# A helical minibinder against a Bcl-2 family protein

The starting design is a 94-residue minibinder that lays its second and fourth helices against a Bcl-2 homology region 1-3 domain-containing protein from Elasmobranchii, the sharks and rays. All structures and binding outcomes here are computed, and no experiment supports them.

Target sequence: MGQEDSHSKRFVYVLIRDYLTFALRESGSVPAANSVAETLRKACALVQGSRKQELQHCIEKLNVASVEQARRALPVLIGEVYSDGTDNWGRLVTVYAFCGVLARHLRSKDIAEEELVEGIAQCVAQHTWTHKAAWIKENGGWEKGFVEYFQPNSPGFVDYVQQESPRFSYAKIAAITGIVAAFSFVMYQH

Starting design: SNIDLEALTNVELYRQAKKLLDILKEEIKEAKKPGERRALKILHNGFKDYLKRKYKKYGKGLSDDKFAERFGSKERKVVIAMMSLIYRLLDVLA

Binder residues L43, M82, L85 and L89 cover a hydrophobic helical stretch of the target between I176 and M187. At one end, binder K33 and E36 approach a polar patch that includes target E80, S83 and K172. At the other, binder R53 and V78 meet target H190. Each trial alters the parent sequence, meaning the best design so far, and is compared with it. Every change is to the binder.

## Helix 4 and the hydrophobic stretch

Trial 1 combines L43T, R88W, L89F and V92L. In the parent sequence, L43 lies against target V180 and F183, while the other three cover target K172, A175, I176 and I179. The result is a large predicted loss. The variant cannot be placed reliably, so no contacts explain it, although three bulkier side chains close together may crowd the interface.

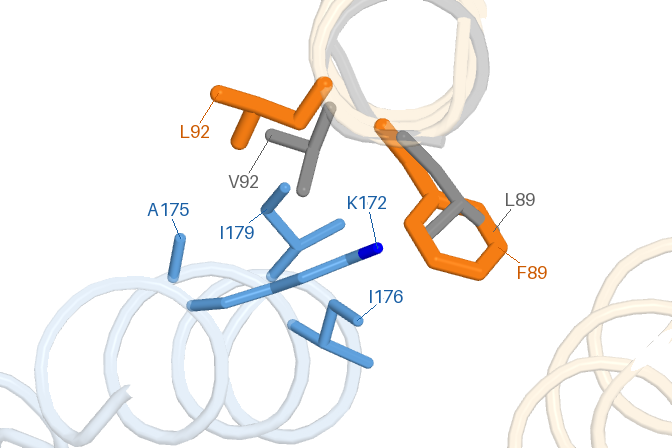
V92L and L89F, overlaid on the parent pose near target K172, A175, I176 and I179, with old side chains gray, new ones orange and target residues blue. In every panel, a dashed line is a polar contact in that particular model; a bond that most other predictions lack is treated as absent in the text.

Trial 2 makes R53M, K74Y, L89E and V92L. R53 hydrogen-bonds to the backbone of target H190, which K74 grazes; L89 touches target I176 and I179, and V92 target K172, A175 and I176. The calculation strongly disfavors the set and again finds no dependable pose. Burying a glutamate between isoleucines is a plausible cost, but its effect is not isolated.

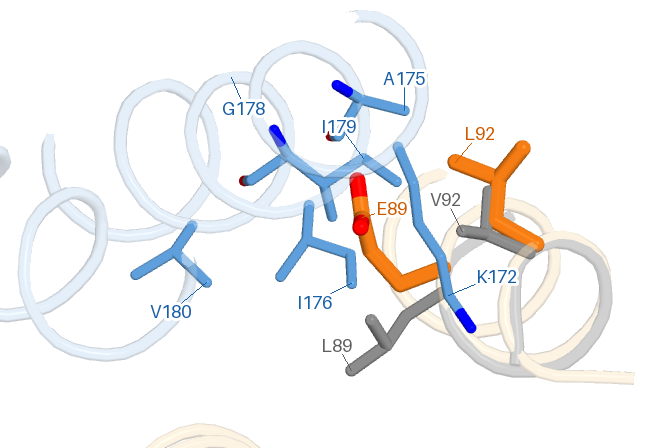
L89E and V92L, overlaid on the parent pose near target K172, A175, I176 and I179.

## The polar patch and helix 2

Trial 3 pairs K33T with L93I. K33, in the loop before helix 2, rests on target S83 near the like charge of target K172, and L93 touches target I176. A large predicted gain follows, and both changes are carried forward.

T33 keeps the S83 contact and hydrogen-bonds to target E80. The backbones of binder G35 and E36 now bond to E80 too, and E36 replaces binder V92 in packing against target K172. I93 still touches I176. Relief of charge repulsion probably helps, as does offering a carboxylate the free amide groups at the start of a helix, though the two changes are not tested separately.

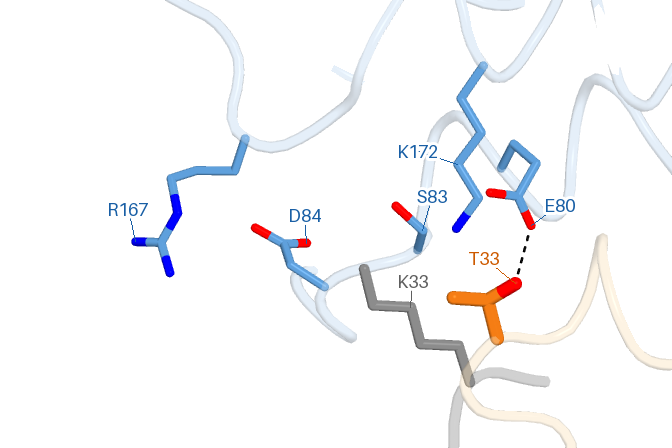
K33T beside target E80, S83 and K172.

In trial 4 the changes are I42K and L43I. Both original residues touch target V180, and L43 also reaches target F183. The pair is strongly disfavored by the calculation. Those contacts persist and binder R38 gains a salt bridge to target E80, but binder T33 and G35 lose their hydrogen bonds to it. A charge or a β-branch on this face may shift helix 2 enough to disturb its first turn.

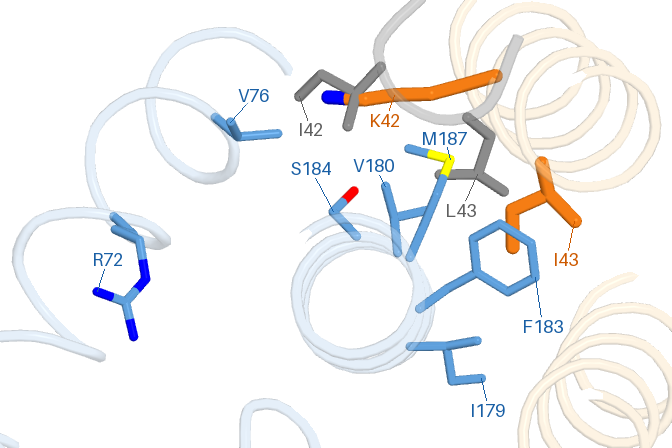
L43I and I42K near target V76, V180 and F183.

Trial 5 introduces A17G, R38Q, K74E and K77R. R38 lies on target P75 and V76, K74 brushes target H190, and A17 and K77 have no consistent partner on the target. The calculation favors this variant, and all four changes enter the parent sequence. Q38 keeps the arginine's contacts, E74 settles against H190, and R77 just reaches it. Closer packing there or a lower positive charge could be responsible, but no single change can be credited.

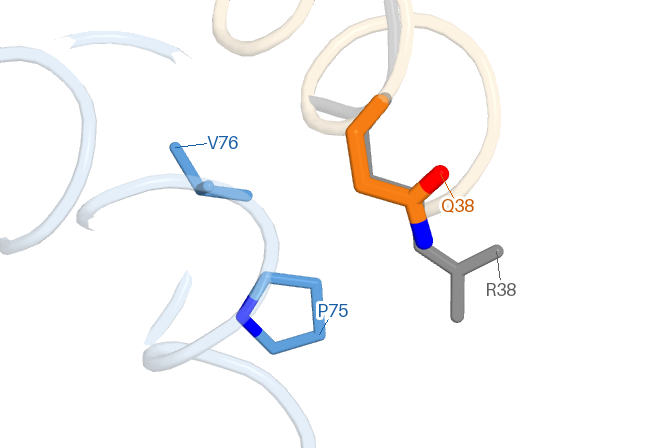
R38Q beside target P75 and V76.

Trial 6 joins K18E, at a position without lasting target contact, to I42Y, where the isoleucine touches target V180. Predicted binding is essentially unchanged, so the parent sequence stays. Y42 spreads over target R72, V180, F183 and S184. The site appears to have room for a ring, yet the wider contact brings the pair no net benefit.

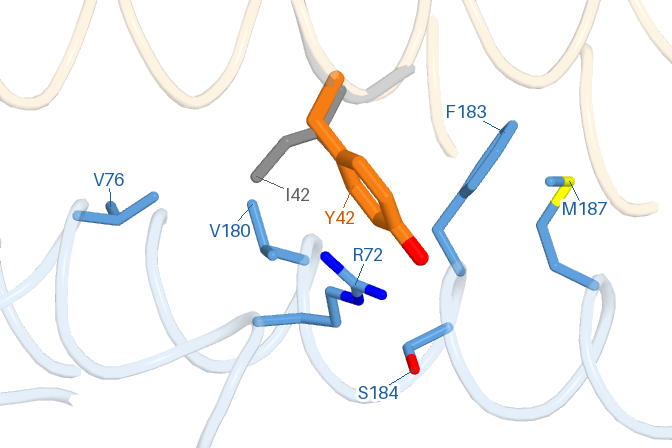
I42Y among target R72, V180, F183 and S184.

## The ends and center of the interface

Trial 7 makes R53V and I93G, replacing the residues that bond to the backbone of target H190 and touch target I176, respectively. The predicted loss is large. Neither new residue holds a contact with the target, and a new one between binder A81 and target V186 does not compensate. Shortening both side chains may loosen the two ends, and glycine may also fray helix 4.

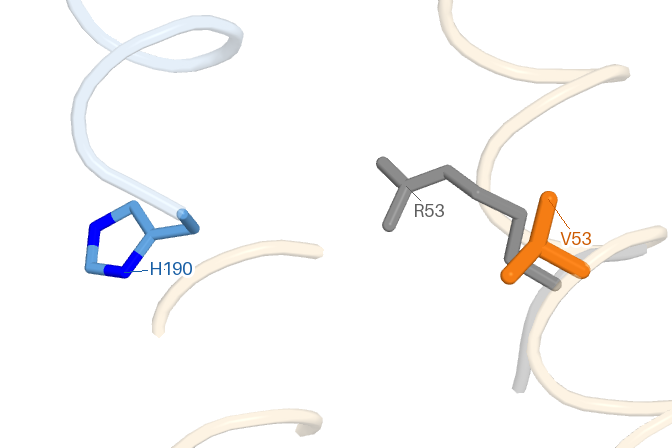
R53V near target H190.

Trial 8 brings together G35H, G46F, L85F and I93Y. The G35 backbone bonds to target E80, and G46 skims target F183 and M187. L85 sits among target I179, A182 and F183, and I93 on target I176. The calculation heavily disfavors the combination. With no trustworthy pose the cause is uncertain, but four new rings may be more than the fitted surfaces can accommodate.

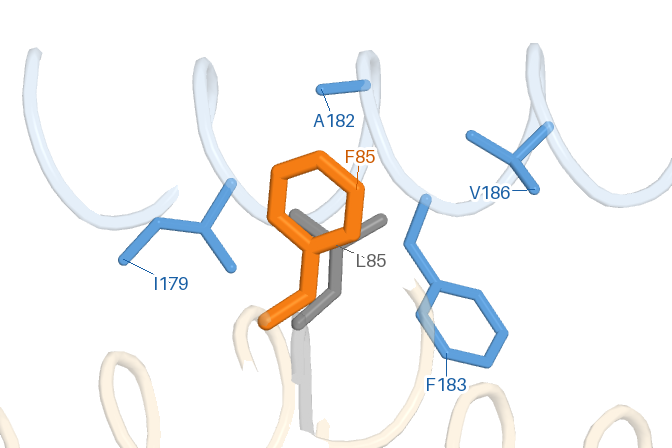
L85F with target I179, A182, F183 and V186.

Trial 9 tests E36D and V78T. E36 bonds through its backbone to target E80 and both packs and forms a salt bridge with target K172; V78 touches target H190. This gives a predicted loss. T78 adds a hydrogen bond to H190, and D36 keeps the salt bridge and backbone bond, but its charge now lies close to E80. Binder G35 loses its bond to E80, and binder I93 leaves target I176. The shorter acid probably brings repulsion into the polar patch.

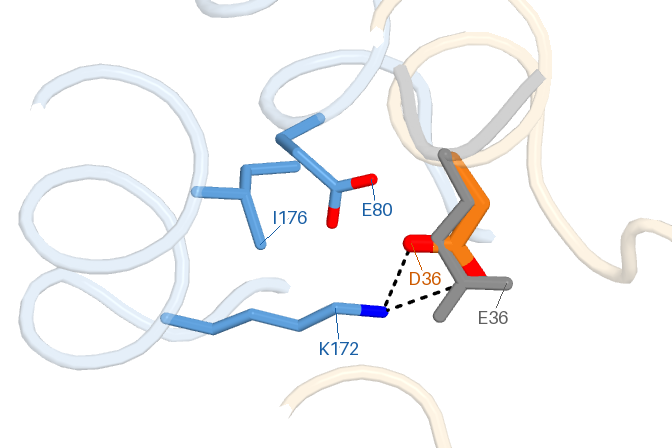
E36D near target E80, K172 and I176.

## The inward face of helix 2

Trial 10 comprises A39M, Y50H, R53Q and V92I. A39 touches target V76, Y50 grazes target H190, R53 bonds to the H190 backbone, and V92 covers target A175 and I176. Together they produce a large predicted loss. M39 extends to I176, H50 packs against H190, I92 trades A175 for target K172, and Q53 disengages. Binder T33 and G35 lose their bonds to target E80, perhaps because the methionine props helix 2 away.

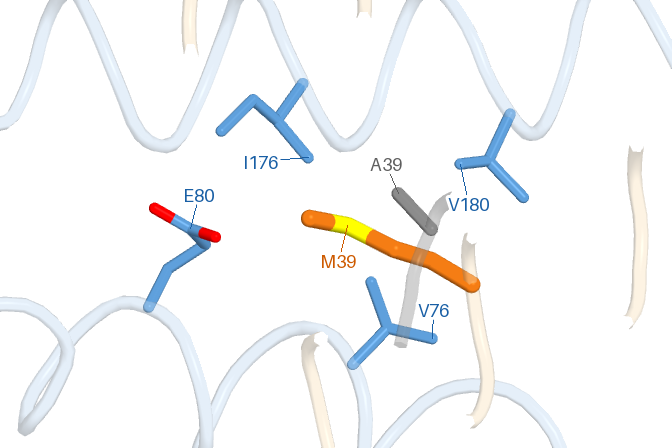
A39M among target V76, E80, I176 and V180.

Trial 11 applies Q38L, A39Y, G46W and R88Y. Q38 lies on target P75 and V76, A39 on V76 and R88 on target I179, while G46 lightly meets target F183 and M187. The variant is strongly disfavored in the calculation. Y39 adds target I176 and W46 covers target V180, F183, S184 and M187, but L38 gives up V76, and binder T33 and G35 again release target E80. Bulk beneath the helix seems to gain packing at the expense of hydrogen-bond geometry.

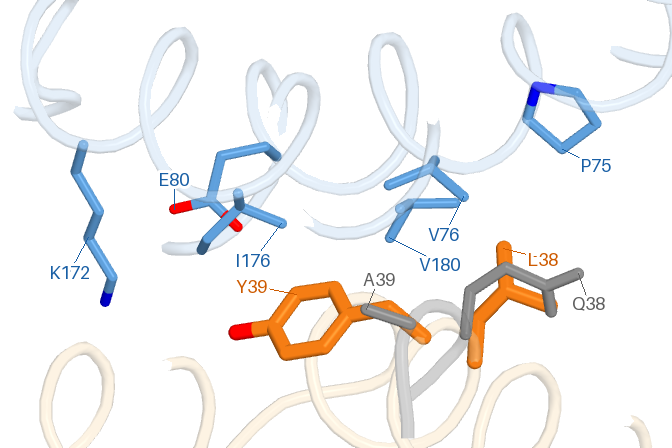
A39Y and Q38L near target P75, V76, E80 and I176.

Trial 12 makes T33L, Q38M, F47V and M82V. T33 engages target E80 and S83, and Q38 target P75 and V76. F47 grazes target F183, while M82 spans target F183, V186 and M187. The calculation disfavors the result. M38 keeps its partners and V47 packs against F183, but V82 falls short of V186. Leucine has no hydroxyl to offer E80, and binder G35 loses its bond as well, which likely accounts for part of the cost.

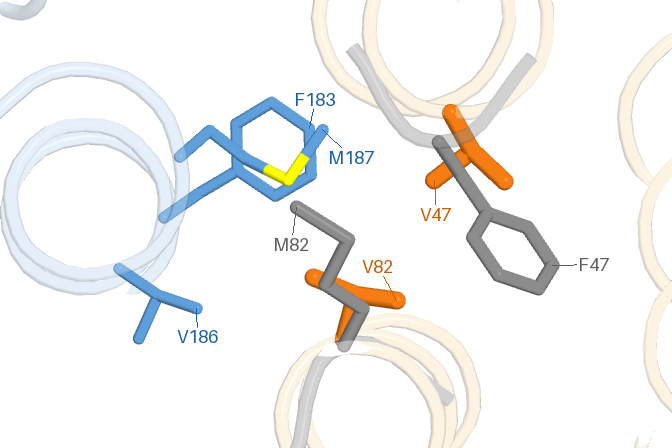
M82V and F47V beside target F183, V186 and M187.

Trial 13 pairs G35H with E36M. Both original backbones bond to target E80, and E36 also forms the salt bridge with target K172. A large loss is predicted. H35 makes its own hydrogen bond to E80 and M36 finds target I176, but the salt bridge disappears and binder T33 leaves target E80 and S83. The glycine and glutamate apparently permit a close polar fit that these substitutes cannot reproduce.

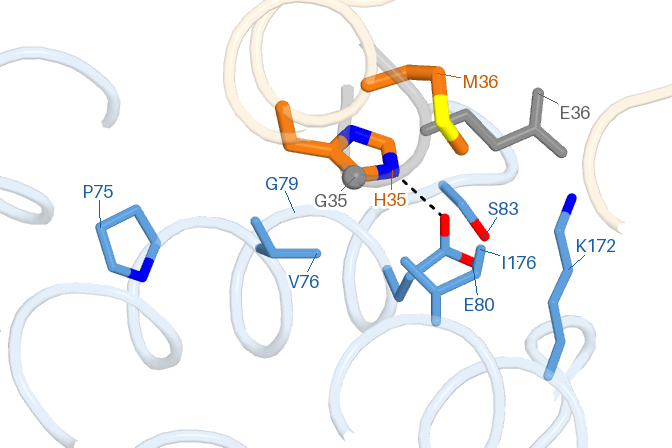
G35H and E36M near target G79, E80, K172 and I176.

Trial 14 consists of P34N and L43Y. P34 rests on target G79, and L43 on target V180 and F183. The calculation disfavors the pair by a wide margin. Y43 keeps those partners and hydrogen-bonds to the backbone of target I179, but binder L85 loses I179, N34 scarcely reaches G79, and binder G35 releases target E80. Tyrosine may crowd the core, while removing proline may loosen the start of the helix.

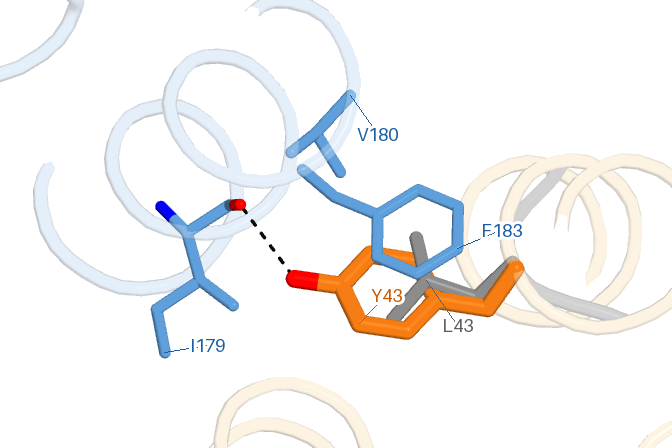
L43Y beside target I179, V180 and F183.

## Helix 4 near target H190

Trial 15 combines E74Y, V78L, M82L and R88P. E74 and V78 touch target H190, M82 covers target F183, V186 and M187, and R88 lies on target I179. The prediction is about level, and the parent sequence is retained.

L82 keeps the methionine's partners, L78 moves to V186, and binder Y50 gains M187, while Y74 and P88 make only glancing contact. Binder R53, L85 and I93 lose target H190, I179 and I176, respectively. The contacts do not explain why these losses, or a proline within a helix, cost so little. They also caution against attributing trial 7 to lost contacts alone.

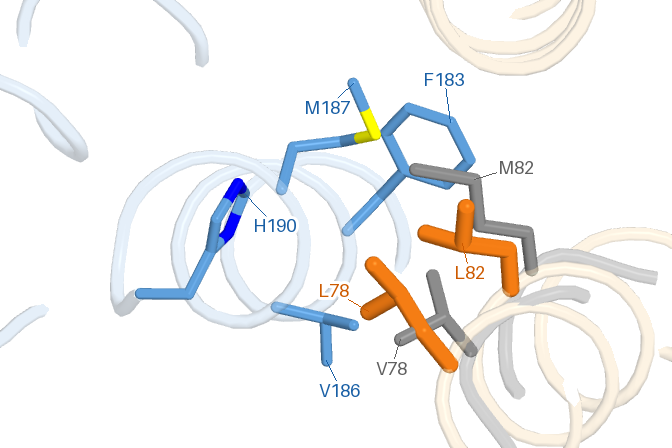
M82L and V78L near target F183, V186, M187 and H190.

## The interface as a whole

The best design is that of trial 5, a large predicted gain over the start. It carries A17G, K33T, R38Q, K74E, K77R and L93I.

Final design: SNIDLEALTNVELYRQGKKLLDILKEEIKEAKTPGERQALKILHNGFKDYLKRKYKKYGKGLSDDKFAERFGSEERRVVIAMMSLIYRLLDVIA

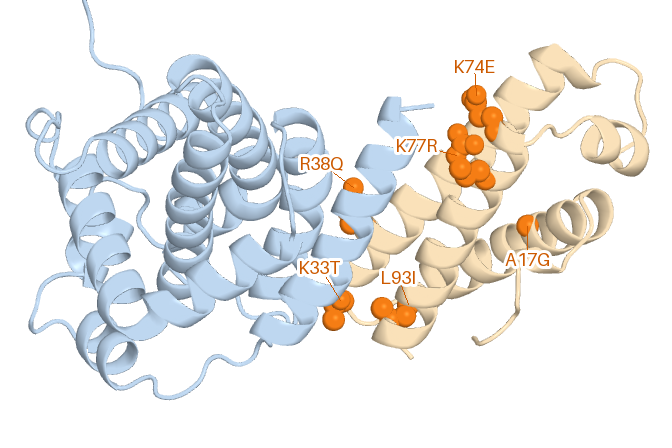
The final complex, with the target pale blue, the binder pale orange and side chains that differ from the start as orange spheres.

Because every trial changes several residues, preferences at single positions remain inferences. The clearest pattern is that the predictions favor a close polar fit around target E80: a small hydrogen-bonding residue at binder position 33, proline and glycine at 34 and 35, and a glutamate at 36 that reaches target K172 while keeping its charge away from E80. Most disfavored variants with a reliable pose disturb this arrangement, even when they add contacts elsewhere.

Along the target's hydrophobic stretch, the predictions favor moderately sized nonpolar side chains, as in binder L43, M82, L85, L89, V92 and I93, with small residues at 39 and 46. Tyrosine at 42 and leucine at 82 appear tolerated, as does some variation at 74, 78 and 88. They argue against a positive charge beside target K172, a short acid beside target E80, charges on the hydrophobic face, and large side chains beneath helix 2 that could lift its first turn away from E80.